User: The target is ADP-ribose pyrophosphatase from Bacteroidota: MKGIFNVRVYAIIINQANEVLLTDEHRFGTSFTKFPGGGLEYGEGLKDGLIREIREELNTEVCSMQHFYTTDFFQPSVFHENQQIISVYYRVNLNNYSHIQTQDEPFCFQQGAKEFAQEFRWKKITEFSPNDVSFPIDKYVANLIVAANTHRL

The starting design is a 66-residue minibinder: MTDAEIVDLLLEQFLAFFRRAKATVDGREFYRNAKAGLATEKRLLDYISAEEVSRRSQAYWRANPR

A model of the two together, with the target as the first chain:
């Protein structure tokens, strides 16, 4: 009975209109919302892995990044047997925000009834809450984002 | 019950489990409900295809995004 650490790296991306970028996915028979990012590959550092994910998913380059949050509690994977998750979040600035293909409404997948779909969506931070994301850790991160923005406003 | 009635009940149960999972901030509650949801999907797949499950699920979540 051997377990695997699944390290996930995520980007908090906020544009000049004060909107946070969200990822809507359909996978495993259900739809959910999370932050852009994905699994770290062996042989990568955390920052390199996130830069790769941003290129792959958003077709743009990272300009700067600063660590935001790392989970410090046990997260078992629901979707993969014998895995536990460590999630790492970076505040990320991009070279180009205007070329990201996005949808206006959640879960409006272009591909329809496919078993996997992914779309991106901007959400105004003044309207953003934990209910806009699907996983408990992302809800915690959403609270951190909202709290930081409230103090600036 | 007809197969169609069984599918409707299983789909309702499946969506309910993921509705509860998505609503909680508690990792243990999330895990329990998401696992139960995946188990319910497995039963649905005895009756309808994975593509059909995804079609119905996507329609539901588009209409009920929170």
């Amino acid at each position: 009975m051997k377990g695997i650490f699944n390290v996930r790296v995520y980007a908090i991306i906020i544009n000049q209109a004060n909107e946070v970028l969200l990822t809507d996915e359909h996978r495993f028979g259900t739809s959910f919302t999370k932050f852009p990012g994905g699994g770290l590959e062996y042989g990568e550092g955390l920052k390199d892995g996130l830069i790769r994910e941003i290129r792959e998913e958003l077709n743009t380059e990272v300009c700067s990044m600063q660590h935001f949050y790392t989970t410090d509690f046990f997260q078992p994977s629901v979707f993969h047997e014998n895995q536990q998750i460590i999630s790492v979040y970076y505040r990320v600035n991009l070279n180009n925000y205007s070329h990201i293909q996005t949808q206006d409404e959640p879960f409006c997948f272009q591909q329809g009834a496919k078993e996997f779909a992914q779309e991106f969506r901007w959400k105004k931070i003044t309207e953003f809450s934990p209910n806009d994301v699907s996983f408990p850790i992302d809800k915690y991160v959403a609270n951190l984002i909202v709290a930081a923005n409230t103090h600036r406003l | 019950m007809t197969d169609a009635e069984i599918v409707d009940l299983l789909l309702e149960q499946f969506l309910a489990f993921f509705r509860r999972a998505k609503a909680t901030v508690d990792g243990r509650e999330f895990y329990r409900n998401a696992k139960a949801g995946l188990a319910t999907e497995k039963r649905l797949l005895d009756y309808i295809s994975a593509e059909e499950v995804s079609r119905r699920s996507q329609a539901y979540w588009r209409a009920n995004p929170r």

How does it sit on the target?

Reply: It uses three helices. Helix 1 runs past the target's G29 to S31 and reaches S134 and K139. Helix 2 covers a hydrophobic target patch around V78, F79, F135 and P136. Helix 3 meets the target's H26 and the loop from F107 to E115. Structures and outcomes here all come from a model's predictions, with nothing measured in a lab.

User: The binder's F30 rests against the target's V78, F135 and P136. How's predicted binding affected by F30H?

Reply: Very negatively. The model cannot place this candidate reliably, so we keep the start. Histidine is probably too polar for that greasy patch.

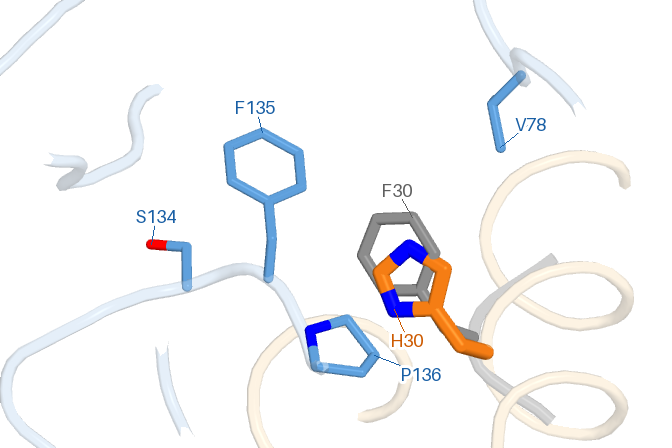
F30H overlaid on the earlier pose near target V78, F135 and P136, with the old side chain gray, the new one orange and target residues blue. Here and below, any dashes link polar atoms that lie close in one sampled model; the text goes by what most predictions agree on, which may be fewer bonds.

User: K22 in helix 1 touches target S134 and hydrogen-bonds to the S31 backbone, while its own backbone bonds to K139. Might you tell me if K22S makes a weaker predicted binder?

Reply: Yes, a far weaker one is predicted, with no dependable pose. Serine may be too short to reach across here.

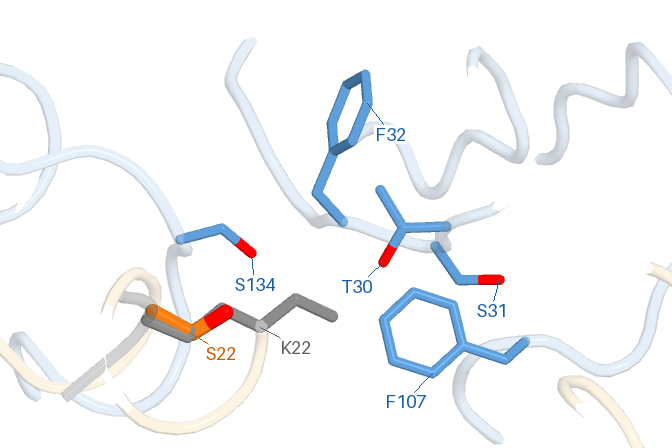
K22S overlaid on the earlier pose, near target S31, F32 and S134.

User: F14 in helix 1 lies against target G29. If we make F14H, do we lose predicted affinity?

Reply: No, we're predicted to gain it, and this becomes the working design. H14 hydrogen-bonds to the G29 backbone, although the binder's R62 loses contact with target C108. Glycine leaves its backbone accessible, which likely suits a polar ring.

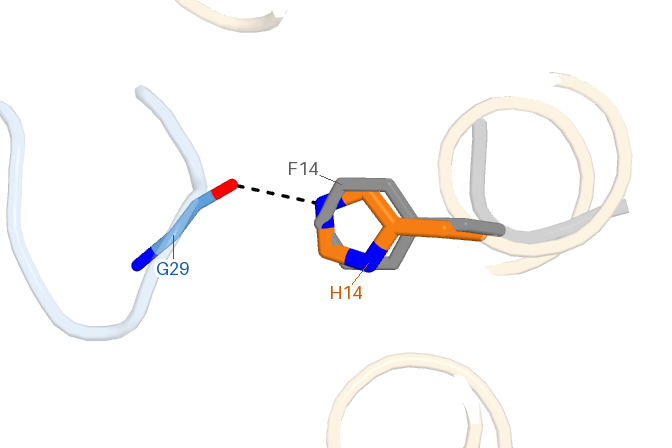
F14H beside target G29.

User: A34 in helix 2 touches target V78, and P65 in the binder's tail touches P106 and F107. How's modelled binding affected by A34F/P65V?

Reply: Negatively, by a large margin. F34 adds target F79 and V65 keeps proline's partners, while the binder's L38 shifts from F79 to F28. The ring may crowd helix 2, or the tail may need proline's rigidity; this pair cannot separate the two.

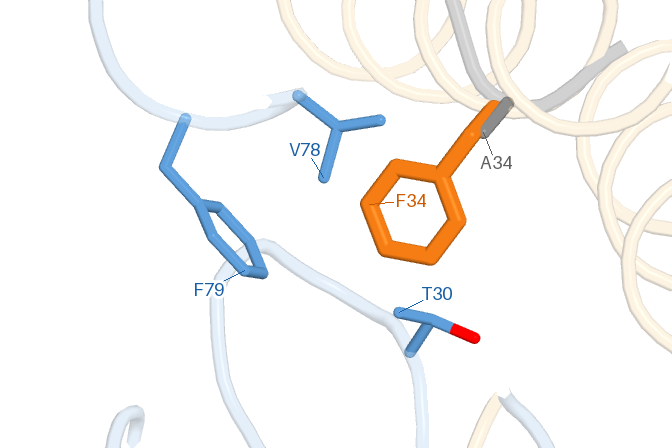
A34F with target T30, V78 and F79.

User: In helix 3, Q58 contacts target H26 and F109 and bonds to the K114 backbone, while R62 leans on F107. Is Q58M/R62K expected to be a weaker binder?

Reply: Not weaker, just equivalent in the prediction, so neither replacement is kept. M58 trades the hydrogen bond for packing against target A113 and K114, which may compensate. K62 still meets F107.

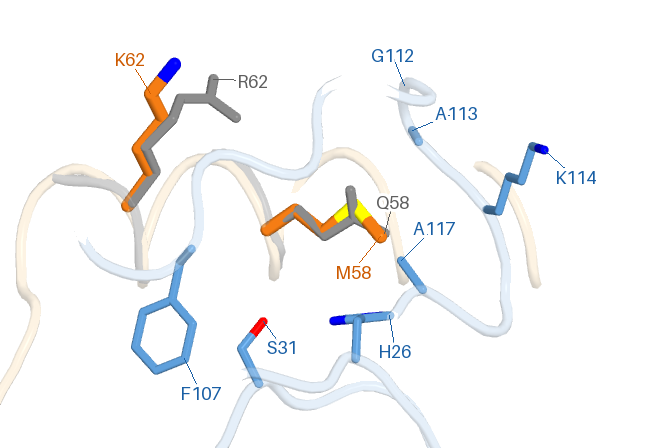
Q58M/R62K with target H26, F107, A113 and K114.

User: F18 in helix 1 sits on target T30. If we make F18S/P65V, again changing the proline beside P106 and F107, do we lose computed affinity?

Reply: Yes, computed affinity falls sharply. S18 hardly reaches T30, while V65 retains both partners. Lost packing is a plausible cause, but P65V appears in both of these failed pairs and could also be responsible.

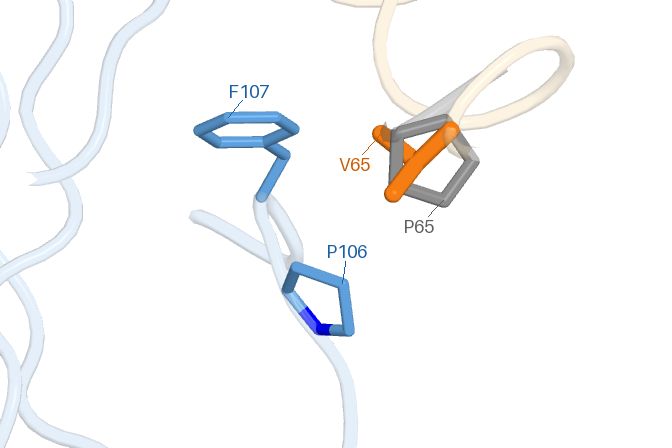
P65V with target P106 and F107.

User: L15 in helix 1 has no consistent target contact, and E41 in helix 2 bonds to the target's G29 backbone. What does L15Y/E41Y do to predicted binding?

Reply: Predicted binding improves, and both replacements join the working design. Y41 lies against target F28 and G29, and the binder's L38 also gains F28. Y15 finds no lasting partner. In helix 3, S57 takes over from S54 in bonding to target H26. Aromatic packing on F28 seems the likeliest benefit, though neither tyrosine is tested alone.

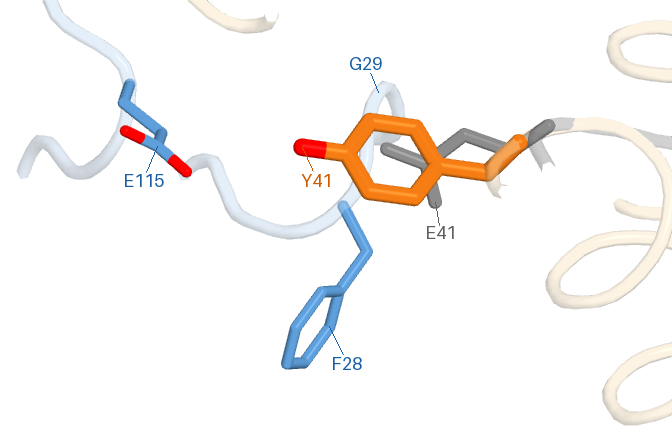
E41Y with target F28, G29 and E115.

User: With the binder's F18 on T30 and Y41 on F28 and G29, I wonder whether F18Q/Y41S weakens predicted binding.

Reply: Yes, it's predicted to be weaker. Q18 still meets T30, but S41 only grazes F28, and the binder's L38 loses F28. Uncovering that ring may be the cost, though glutamine could contribute.

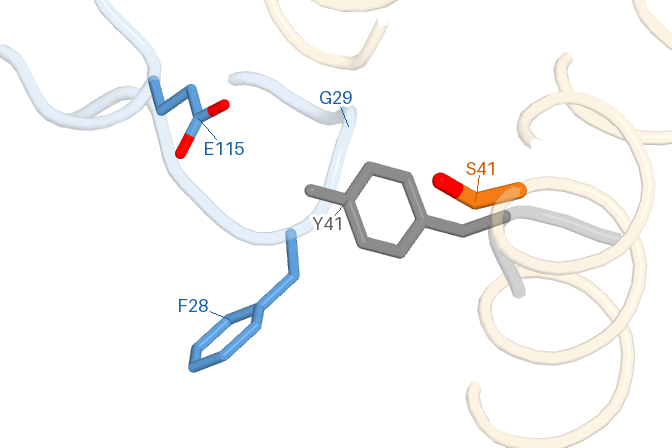
Y41S with target F28, G29 and E115.

User: W61 in helix 3 now contacts target T30 and S31 and bonds to the G29 backbone. If we make W61F, do we lose modelled affinity?

Reply: No, modelled affinity is kept, though without a gain W61 stays. F61 drops the hydrogen bond but preserves the packing, suggesting that the aromatic surface matters more.

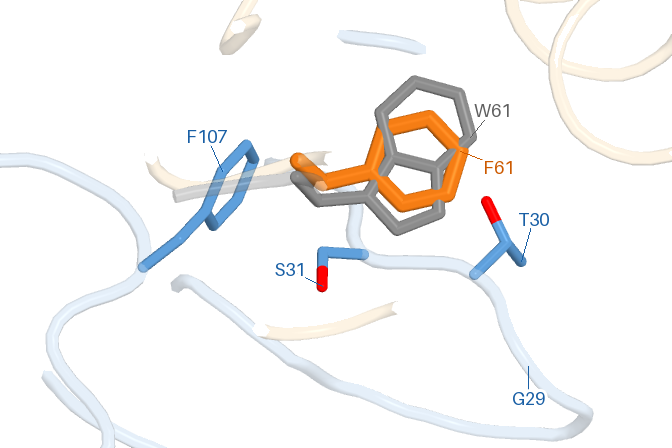
W61F with target G29, T30, S31 and F107.

User: A23 in helix 1 just brushes target K139. How's predicted binding affected by A23M?

Reply: It isn't, really, so alanine stays. M23 is just as peripheral, and its extra length apparently finds nothing to grip.

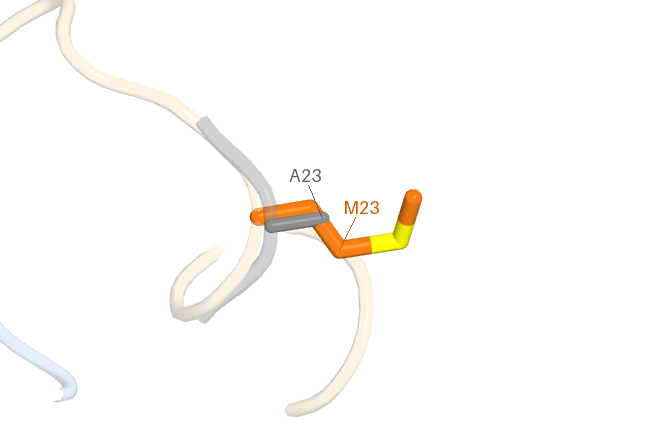
A23M, with no target residue near enough to draw.

User: The binder's K22 still contacts S31, S134 and K139. Could you tell me if K22N makes a weaker binder in the model?

Reply: Not weaker, about equal as modelled, and it isn't adopted. N22 keeps S134 and the backbone bond to K139 but loses the S31 bond. That bond looks dispensable here, so its loss alone may not explain the serine result.

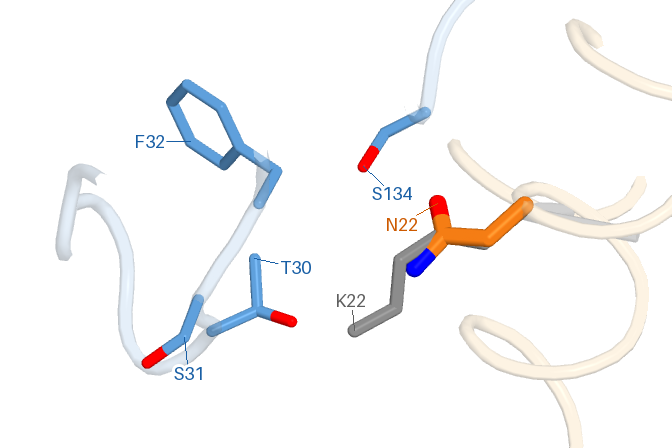
K22N with target S31, F32 and S134.

User: L38 in helix 2 nestles against target F28 and F79. Does L38F cost us predicted affinity?

Reply: No, predicted affinity holds level, and leucine remains. F38 meets the same two rings, so either hydrophobic side chain seems adequate.

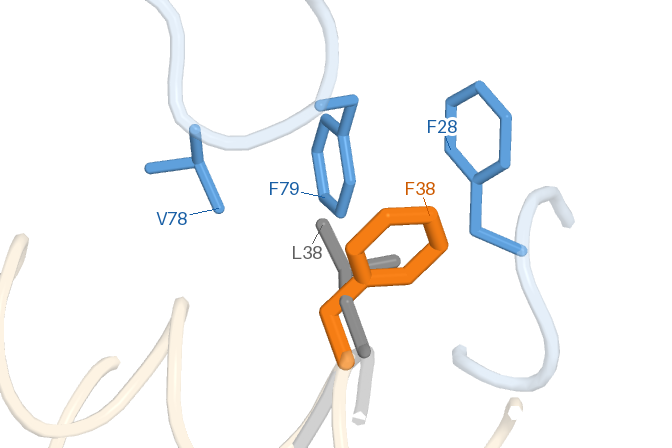
L38F with target F28, V78 and F79.

User: Back at the binder's K22, beside S31, S134 and K139, how's computed binding affected by K22Y?

Reply: Positively, and the working design takes it on. Y22 keeps the S134 and K139 contacts, hydrogen-bonds to target T30 and presses against F32. The binder's R62 also gains a bond to the F107 backbone. Tyrosine probably suits this mixed surface by offering both a ring and a hydroxyl.

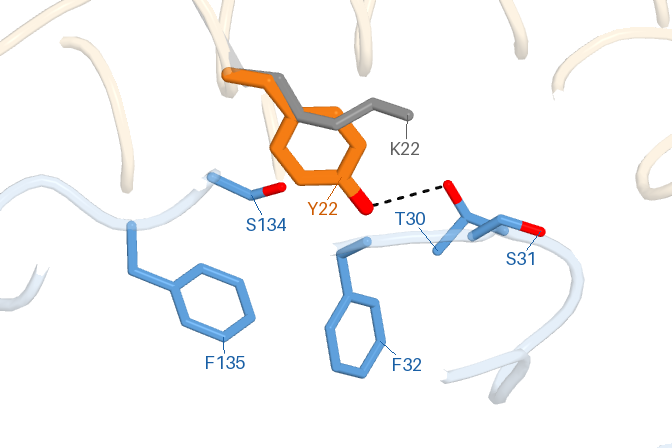
K22Y with target T30, F32 and S134.

User: T24, in a binder loop, skims target P136 and K139, and the terminal R66 skims N131. Might T24W/R66Y make a weaker predicted binder?

Reply: Yes, weaker by prediction. W24 remains marginal, and Y66 only brushes target F107, N131 and D132. The contacts don't explain the drop.

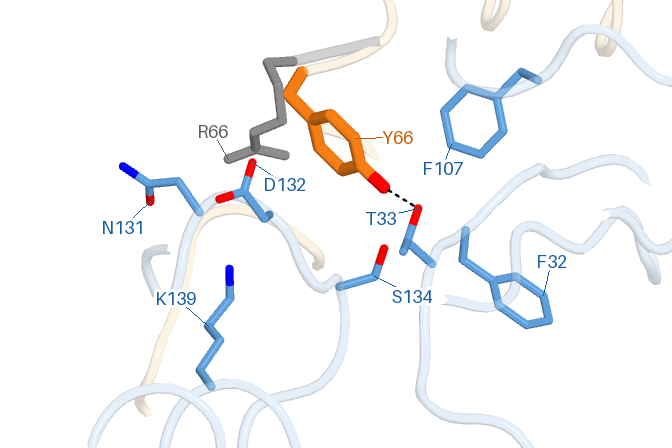
R66Y with target F107, N131 and D132.

User: The binder's W61 now rests on S31 and F107. If we make W61M, do we lose predicted affinity?

Reply: Yes, predicted affinity falls. M61 scarcely reaches either, and the binder's Q58 and R62 lose their bonds to the K114 and F107 backbones. Since phenylalanine is tolerated in an earlier candidate, a flat ring probably helps seat helix 3.

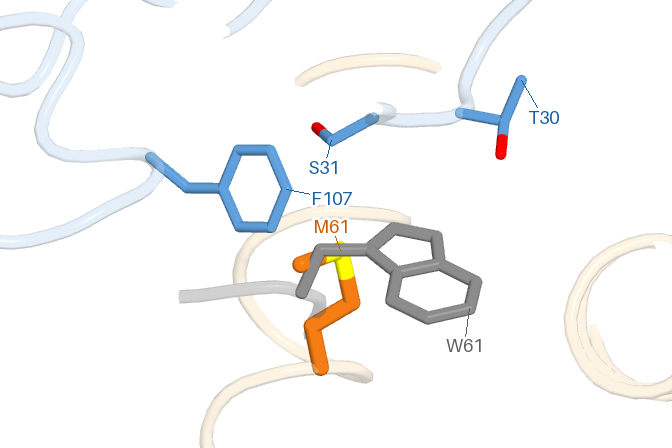
W61M with target T30, S31 and F107.

User: Given the binder's R66 has only that glancing contact with N131, how's modelled binding affected by R66D?

Reply: Hardly at all, and arginine stays. D66 has no persistent target partner, which likely explains why reversing the charge matters so little.

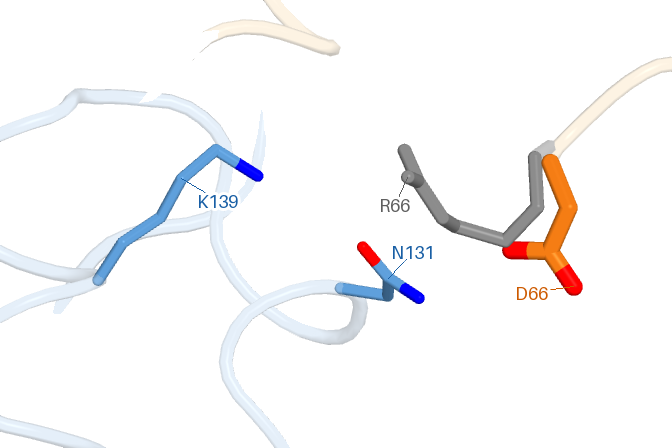
R66D with target N131 and K139.

User: A21 in helix 1 lightly touches target S134. Would you tell me if A21R is expected to weaken binding?

Reply: Yes, a much weaker binder is expected. R21 approaches target T30, F32, S134 and F135 without settling against them, and the binder's K35 loses its packing on V78. A long, charged side chain may fit poorly in this partly aromatic space.

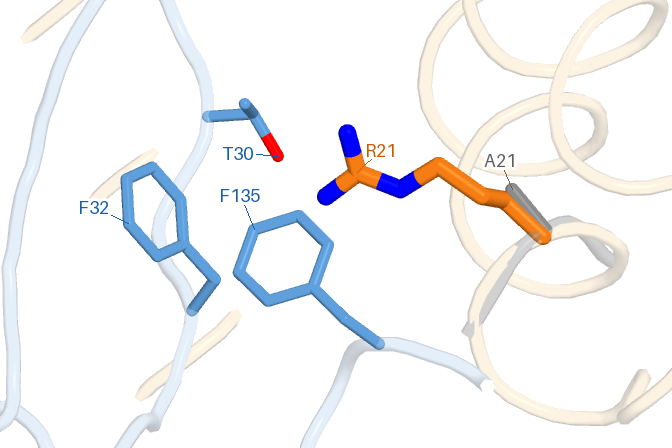
A21R with target T30, F32 and F135.

User: Which design comes out best, and what does this target want?

Reply: The best carries F14H/L15Y/K22Y/E41Y and is predicted to be far better than the start, with a confidently modelled interface: MTDAEIVDLLLEQHYAFFRRAYATVDGREFYRNAKAGLATYKRLLDYISAEEVSRRSQAYWRANPR

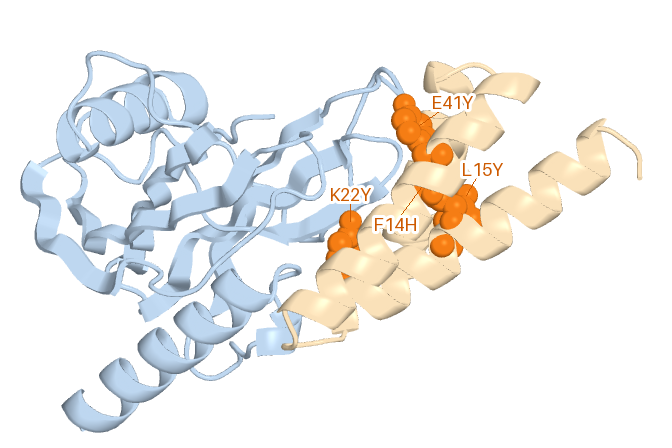
The final complex, with the target pale blue, the binder pale orange and side chains changed from the start as orange spheres.

On helix 1, the predictions favor H14 for bonding to the target's G29 backbone and Y22 for engaging T30, F32 and S134. On helix 2, they favor nonpolar F30 against the target's V78, F135 and P136, and leucine or phenylalanine at 38. The binder's Y41 covers target F28, though its benefit is seen only alongside Y15. On helix 3, they favor an aromatic residue at 61, near target S31 and F107.

They disfavor histidine at binder position 30, serine at 22, arginine at 21 and methionine at 61. Keeping the binder's F18, A34 and P65 looks prudent, though that evidence comes from paired replacements. Adding bulk at the fringe, as in A23M or T24W/R66Y, brings no predicted gain.